User: How does a small protein grip a site where acidic and basic side chains sit among hydrophobic groups and exposed backbone? The target is a C2 domain-containing protein from Trichomonas vaginalis, and the binder is a 63-residue minibinder.

Target: MDSTPLIGHNAMQKNIYIRVEGVDAGTFPIDAKSEYVACVGPRATYRQHKCDFPVGGKPNNVWNFRYTDAYRSSFFVALYKKRIFGGNILIGELELNVAQFKPNVITTQIVTLKSAEIKYLPPRVRISVHISENGAQKFCAPFNSINIPVNPAPKGVAYY

Starting binder: MAKKYTDEEYEALAAIARKILIKKNGGKPVGVAFFPEEIENPDASGFPEYAEIIREAKEAYER

Predicted starting complex, target first:
């Protein structure tokens, strides 16, 4: 017997896949032996979704989370200097709205983070975002052919 | 008239630009990086300092 009360279209995979392709800590004080921590995810949980990587490298991770309404959904990208003792030191972070990204294509974008300390040049991250609304697996999509600003200014837009 | 660069050429240009910025900051910082999109178009960097450094790196590379 078919189960007709199945929960409807929210069972389709509406997924966000994010990869960090590179980081620029700007003038933030860090040495070559240090490590970074990248954190990516929704406001409530992004600090738990960590990936450590060396200075000069990039995180070996694909972040994934789901959403239901792109206009009401966001994710943070945060960069920390790793500490062996004590808490990690925030370098910068930014909240991005899911609706900023065209679905079903791969968008690669340089994003300027809001710096934790104003005296340093703002840090930047180069990210790839794949929003899958058609069930495609992570990064199985064409690249976005639309010209995206190479280094867009951080959005001061509050999510309401 | 900007040339398209190979991945190796982007890395070489980024390395030169990084050296220039580090030298201008007294041997610091080592966390700076330059990305292919801004190497292709320095005016799109969003930071005048980075745009100038990238242009200087391109001149050095082509000498």

Model: It has to cover nonpolar surface while finding partners for the polar groups it buries. The target presents D24, R124, R126 and I110 on strands, with A25, G26, T27 and L121 in loops. The starting binder meets them with a loop from P29 to F35, the beginning of its second helix, and F47 and Y50 farther along. All structures here are computed, and every gain or loss in binding reflects how a structure prediction model scores that mutant's interface, not a measurement. Each mutant is compared with the parent sequence, meaning the best design so far.

User: What does P29E/E38K do?

Model: Predicted affinity is far lower. In the parent sequence, binder P29 rests against target T27 and binder E38 forms a salt bridge with target R124. The mutant cannot be placed reliably. Lysine facing arginine would turn attraction into repulsion, though the two changes are not separated here.

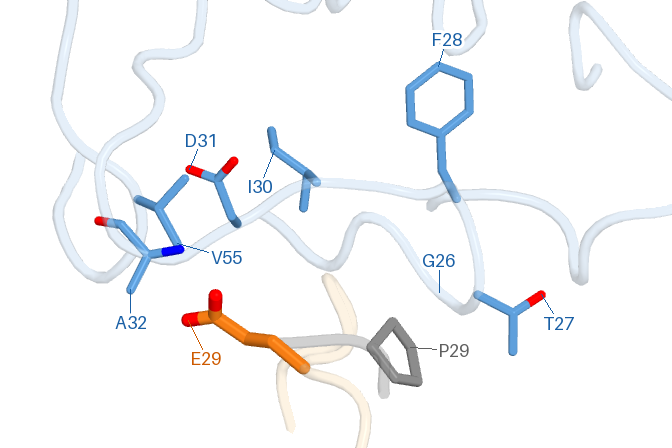
P29E laid onto the parent pose near target T27 and D31, with the old side chain gray, the new one orange and target residues blue. Each close-up shows one of several predicted models, with close polar atoms joined by dashes; only those that persist from model to model count as bonds in the text.

User: And P29N/Y50S?

Model: It is far inferior by the score, and its docking is uncertain. Binder Y50 hydrogen-bonds to target D24 and lies against L121 and R124. Serine keeps a hydroxyl but probably cannot reach as far; the replacement of binder P29 may also contribute.

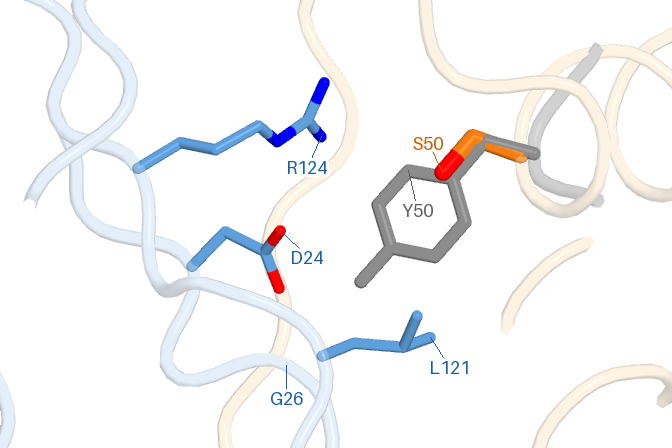
Y50S laid onto the parent pose beside target D24, L121 and R124.

User: What about E38M alone?

Model: Predicted affinity falls steeply, leaving no dependable binding mode. Methionine is about as long as glutamate but cannot form the salt bridge with target R124, which suggests that the charge is what matters.

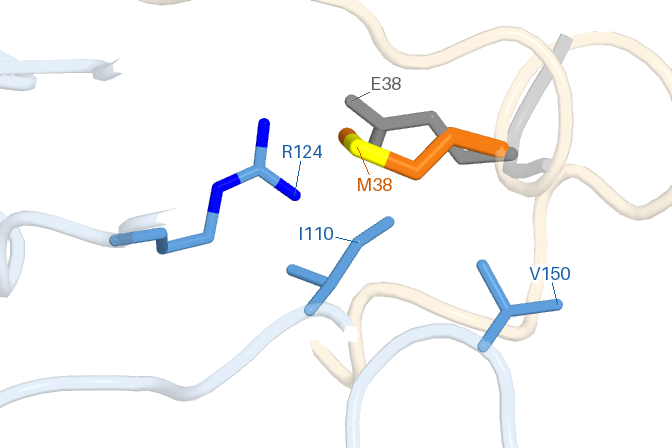
E38M laid onto the parent pose near target I110 and R124.

User: How does P36L/Y50F fare?

Model: The score puts it far below the parent sequence, with its position unresolved. Binder P36 lies against target R126, and leucine would loosen the backbone there. Phenylalanine keeps the ring of binder Y50 but lacks the hydroxyl for target D24. Either could be responsible.

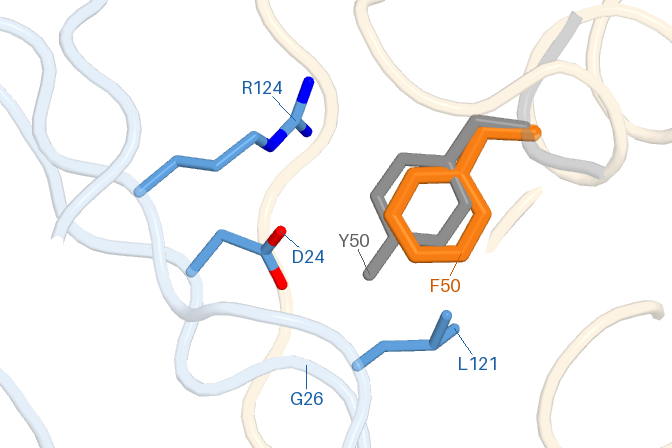
Y50F laid onto the parent pose beside target D24, L121 and R124.

User: What happens with F34M/Y50P?

Model: This mutant is much inferior by the score and has no trustworthy placement. Binder F34 only grazes target R124, whereas Y50 is well engaged. Proline removes the tyrosine ring and could distort the binder's third helix, making it the likelier cause.

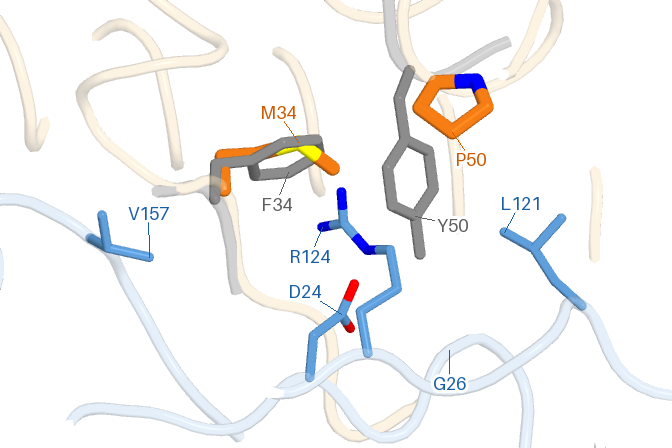
Y50P and F34M with target D24, L121, R124 and V157.

User: And P29H/S45A?

Model: Predicted affinity is higher, so this becomes the parent sequence. Binder H29 lies against target T27 as proline did, and binder A45 brushes target R124 as lightly as serine did. The contacts don't explain the gain, and neither change can claim it alone.

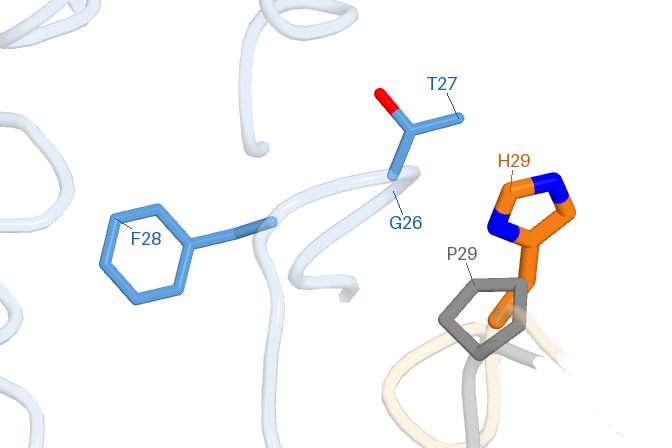
P29H beside target G26, T27 and F28.

User: What does E37L/I53L do?

Model: It comes out far inferior by the score, without a credible docked structure. Binder E37 sits against target I110 and forms a salt bridge with R126, while binder I53 has no consistent contact. Leucine might suit the target's isoleucine but cannot pair with its arginine, a plausible source of the loss.

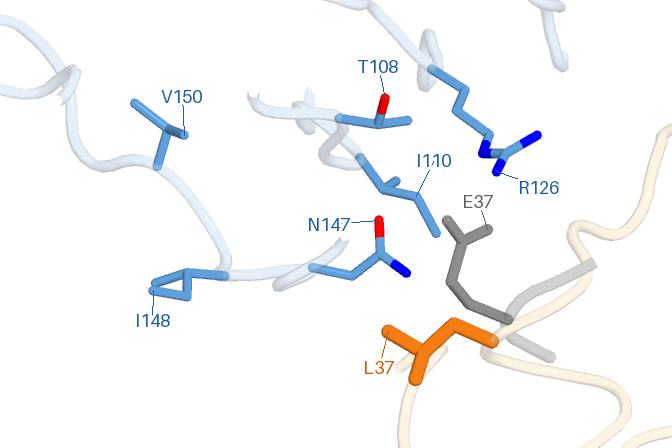
E37L near target T108, I110 and R126.

User: What about E37Y/E38Y?

Model: Predicted affinity is much lower, and the arrangement of the complex is unclear. The binder gives up the glutamates that pair with target R126 and R124. Tyrosine can stack against arginine, but here that apparently does not substitute for negative charge.

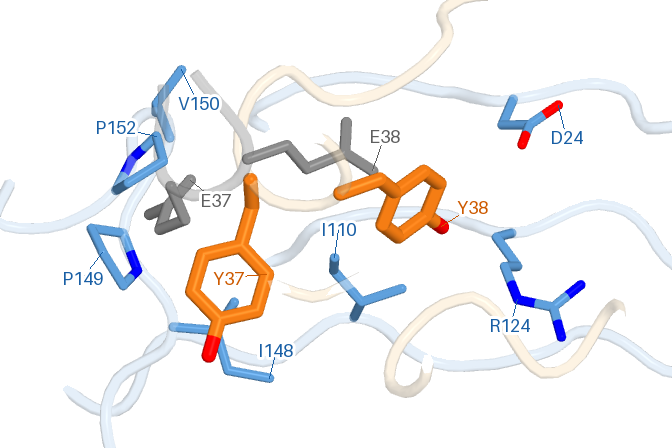
E37Y and E38Y near target D24, I110 and R124.

User: And E37D?

Model: It is inferior by the score, though less drastically. Binder D37 still touches target I110 and keeps the salt bridge with R126, so the contacts show no obvious cause. Aspartate is one methylene shorter and may make the same pairing with poorer geometry.

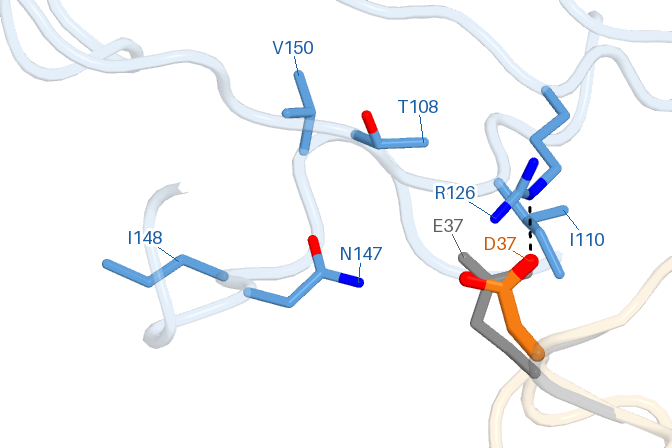
E37D near target T108, I110 and R126.

User: How does V32K fare?

Model: Predicted affinity rises, and the change is carried forward. Binder V32 only skims target D24 and G26. Lysine lies against both, forms a salt bridge with D24 and makes a backbone hydrogen bond with G26, which seems to outweigh sitting near the target's positive R124.

The binder also shifts. Its R18 and H29 hydrogen-bond to the backbone of target I30, H29 moves from target T27 to D31, and binder V30 leaves target I30 and D31. Some of the gain may come from that rearrangement.

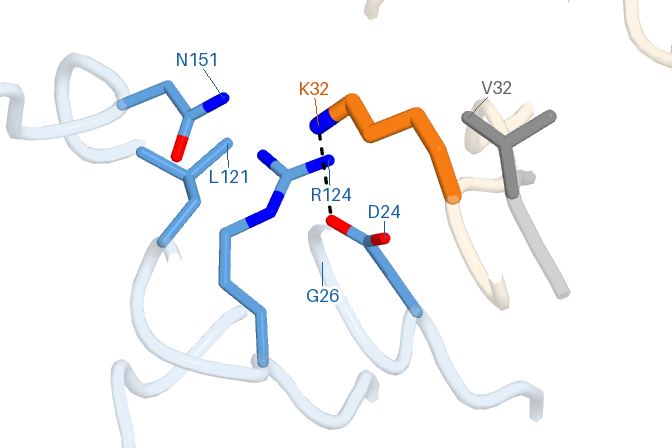
V32K among target D24, G26, L121 and R124.

User: What happens with G31P?

Model: The mutant is far inferior by the score. In the parent sequence, binder G31 makes backbone hydrogen bonds with target A25, G26 and F28. Proline keeps the bond to A25 and presses against A25, G26 and I30, but the other bonds disappear, as do those from binder R18 and H29 to target I30 as the binder moves. Proline's rigid ring and missing amide hydrogen probably suit this close backbone pairing poorly.

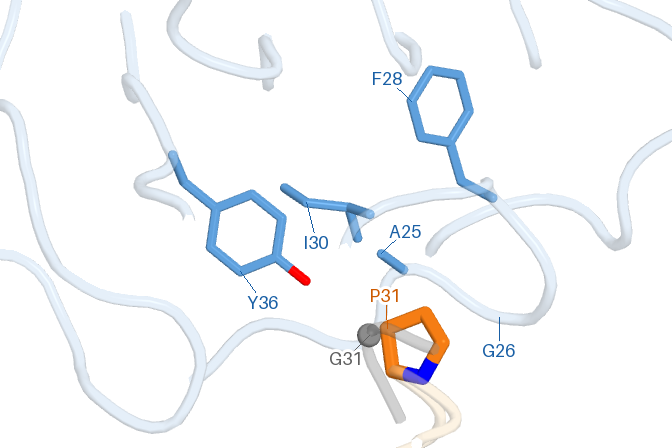
G31P beside target A25, G26, F28 and I30.

User: And A33I/E38S?

Model: Predicted affinity drops sharply, and no convincing complex emerges. Binder A33 touches target D24 and hydrogen-bonds to it through the backbone, which a branched isoleucine might disturb. However, serine also removes the charge facing target R124, and E38M suggests that could be enough.

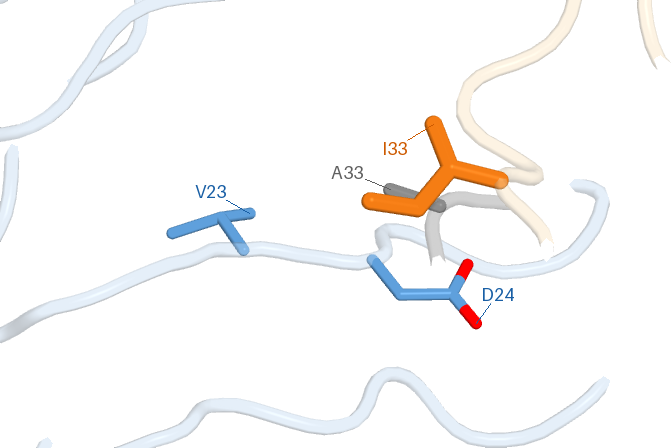
A33I beside target V23 and D24.

User: What about A33K/A44L?

Model: This one is superior by the score and becomes the parent sequence. Binder K33 keeps the backbone hydrogen bond to target D24, adds one to R124 and lies along V23 and D24, without forming a salt bridge. Binder residue 44 has no lasting contact before or after.

The binder shifts again: H29 returns from target D31 to T27, binder V30 meets target D31 and A32, and the hydrogen bonds to target I30 are lost. Lysine's added contact is a reasonable explanation for the gain, but L44 could help indirectly.

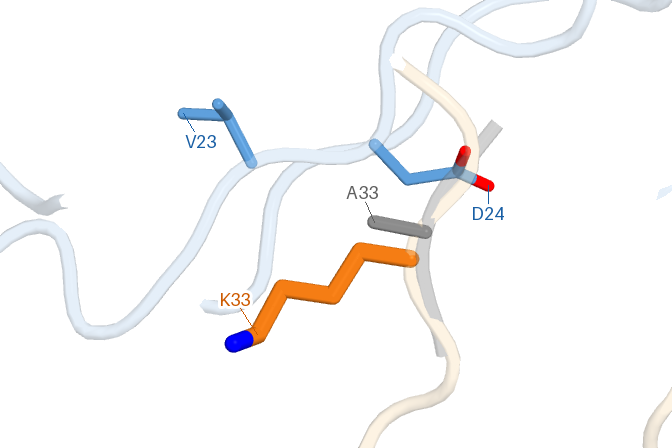
A33K beside target V23 and D24.

User: What does R18I/P36L do?

Model: Predicted affinity is far lower, with the binder's location in doubt. Binder R18 has no regular target contact in this parent sequence, while P36 lies against target R126. P36L now appears in two heavy losses, which casts suspicion on it without isolating it.

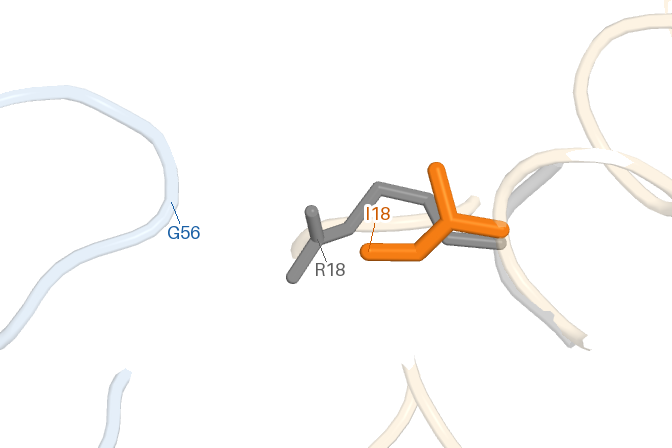
R18I laid onto the parent pose near target G56.

User: And G31L/E38Y?

Model: By the score it is greatly inferior, and it finds no reliable position. Leucine adds bulk where binder G31 pairs with the backbone of target A25, and tyrosine gives up the salt bridge with target R124. Both positions have already proved sensitive to single changes.

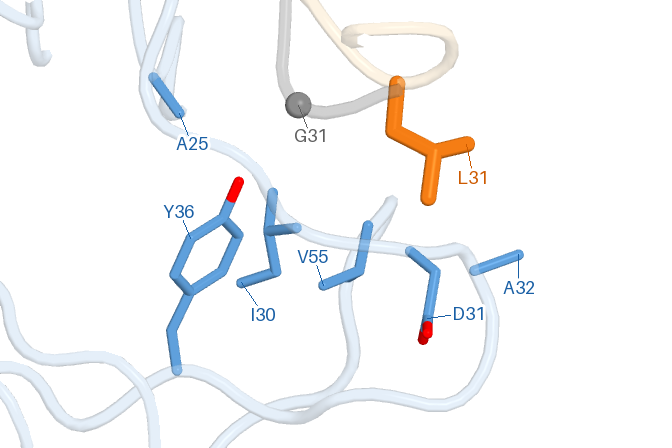
G31L near target A25, I30 and Y36.

User: How does F35E/E37R fare?

Model: Predicted affinity is much lower, and the docking is unsettled. Binder F35 covers the middle of the site, touching target G22, V23, D24, I110, R124, V125 and R126. Glutamate would replace that broad ring with a charge near target D24, while binder R37 would face the like charge of target R126. Either could be costly.

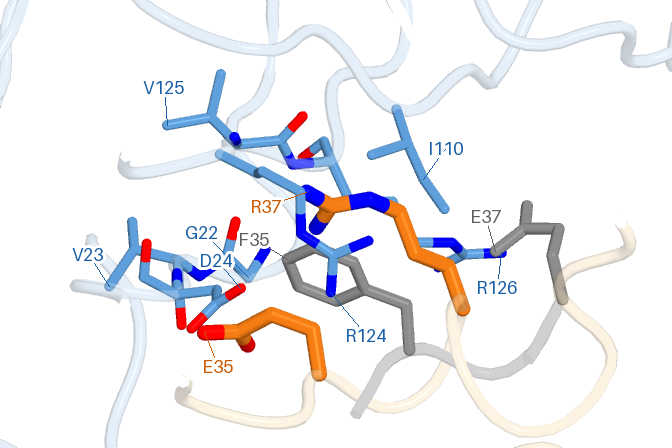
F35E and E37R laid onto the parent pose among target V23, D24, I110, R124 and R126.

User: What about D43L?

Model: It is far inferior by the score, with no well-defined complex. Binder D43 has no persistent target contact, so the contacts leave this unexplained. Aspartate may help shape its own loop or contribute favorable overall charge.

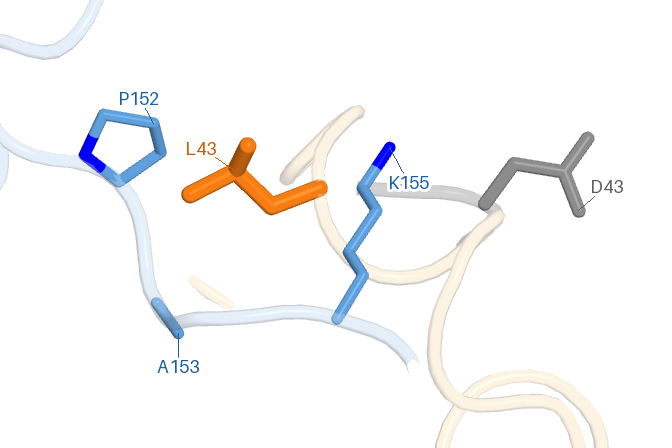
D43L laid onto the parent pose near target P152, A153 and K155.

User: And P36F?

Model: Predicted affinity falls a long way. Binder F36 still touches target R126, but the binder shifts: H29 trades target T27 for D31, V30 trades target D31 and A32 for T27, and binder G31 gains a backbone bond with target G26. Proline may matter more for shaping the start of the second helix than for its contact, which would also fit the P36L mutants.

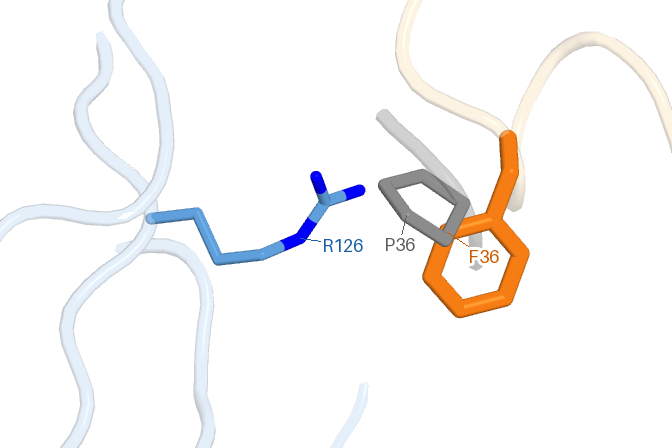
P36F beside target R126.

User: What happens with K32D?

Model: The score ranks it far inferior, and the binder can no longer be placed with confidence. Binder K32 lies against target D24, G26 and L121, with a salt bridge to D24. Aspartate is shorter and would repel that partner, apparently outweighing any attraction to target R124.

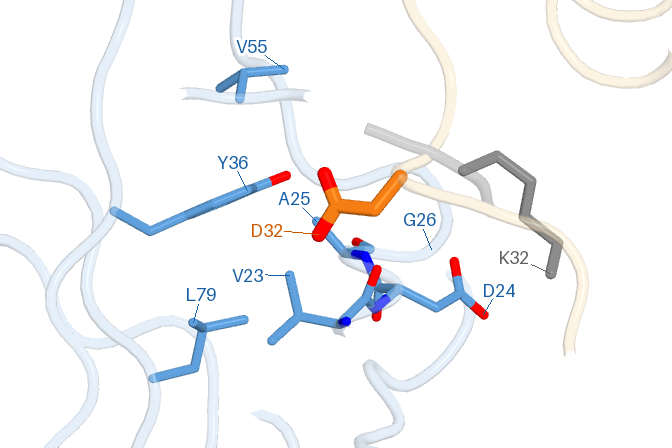
K32D near target V23, D24, A25 and G26.

User: Which design is best overall?

Model: The one carrying P29H/V32K/A33K/A44L/S45A. It is far superior to the start by the score, and its interface is predicted with confidence.

Final binder: MAKKYTDEEYEALAAIARKILIKKNGGKHVGKKFFPEEIENPDLAGFPEYAEIIREAKEAYER

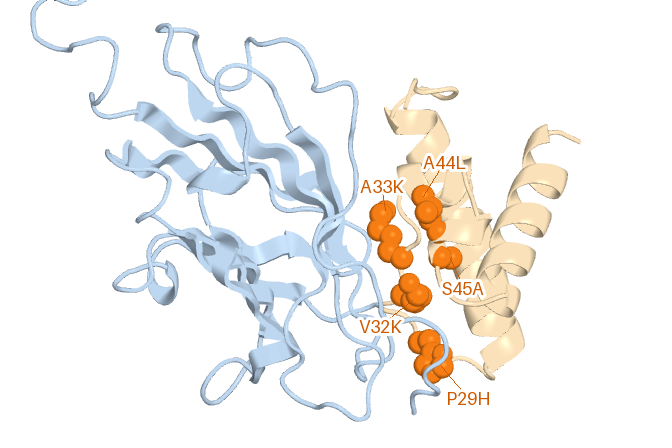
The final complex, with the target pale blue, the binder pale orange and side chains that differ from the start as orange spheres.

User: So what does this target want from a binder?

Model: The predictions favor charges matched position by position around an aromatic center. On the binder, that means lysine at 32 for target D24, glutamate at 38 for target R124, and glutamate in preference to aspartate at 37 for target R126. Binder F35 spans the strands between them, although it is never replaced on its own.

They also favor glycine at binder position 31 for backbone pairing with target A25, proline at 36, and aspartate at 43 despite its lack of direct contact. Binder H29, K33 and Y50, which ends up touching only target L121, are supported only by mutants with paired changes. The things to avoid are neutralizing or reversing the salt-bridging charges, putting proline or bulk at binder position 31, and trading binder P36 or D43 for a large hydrophobic side chain.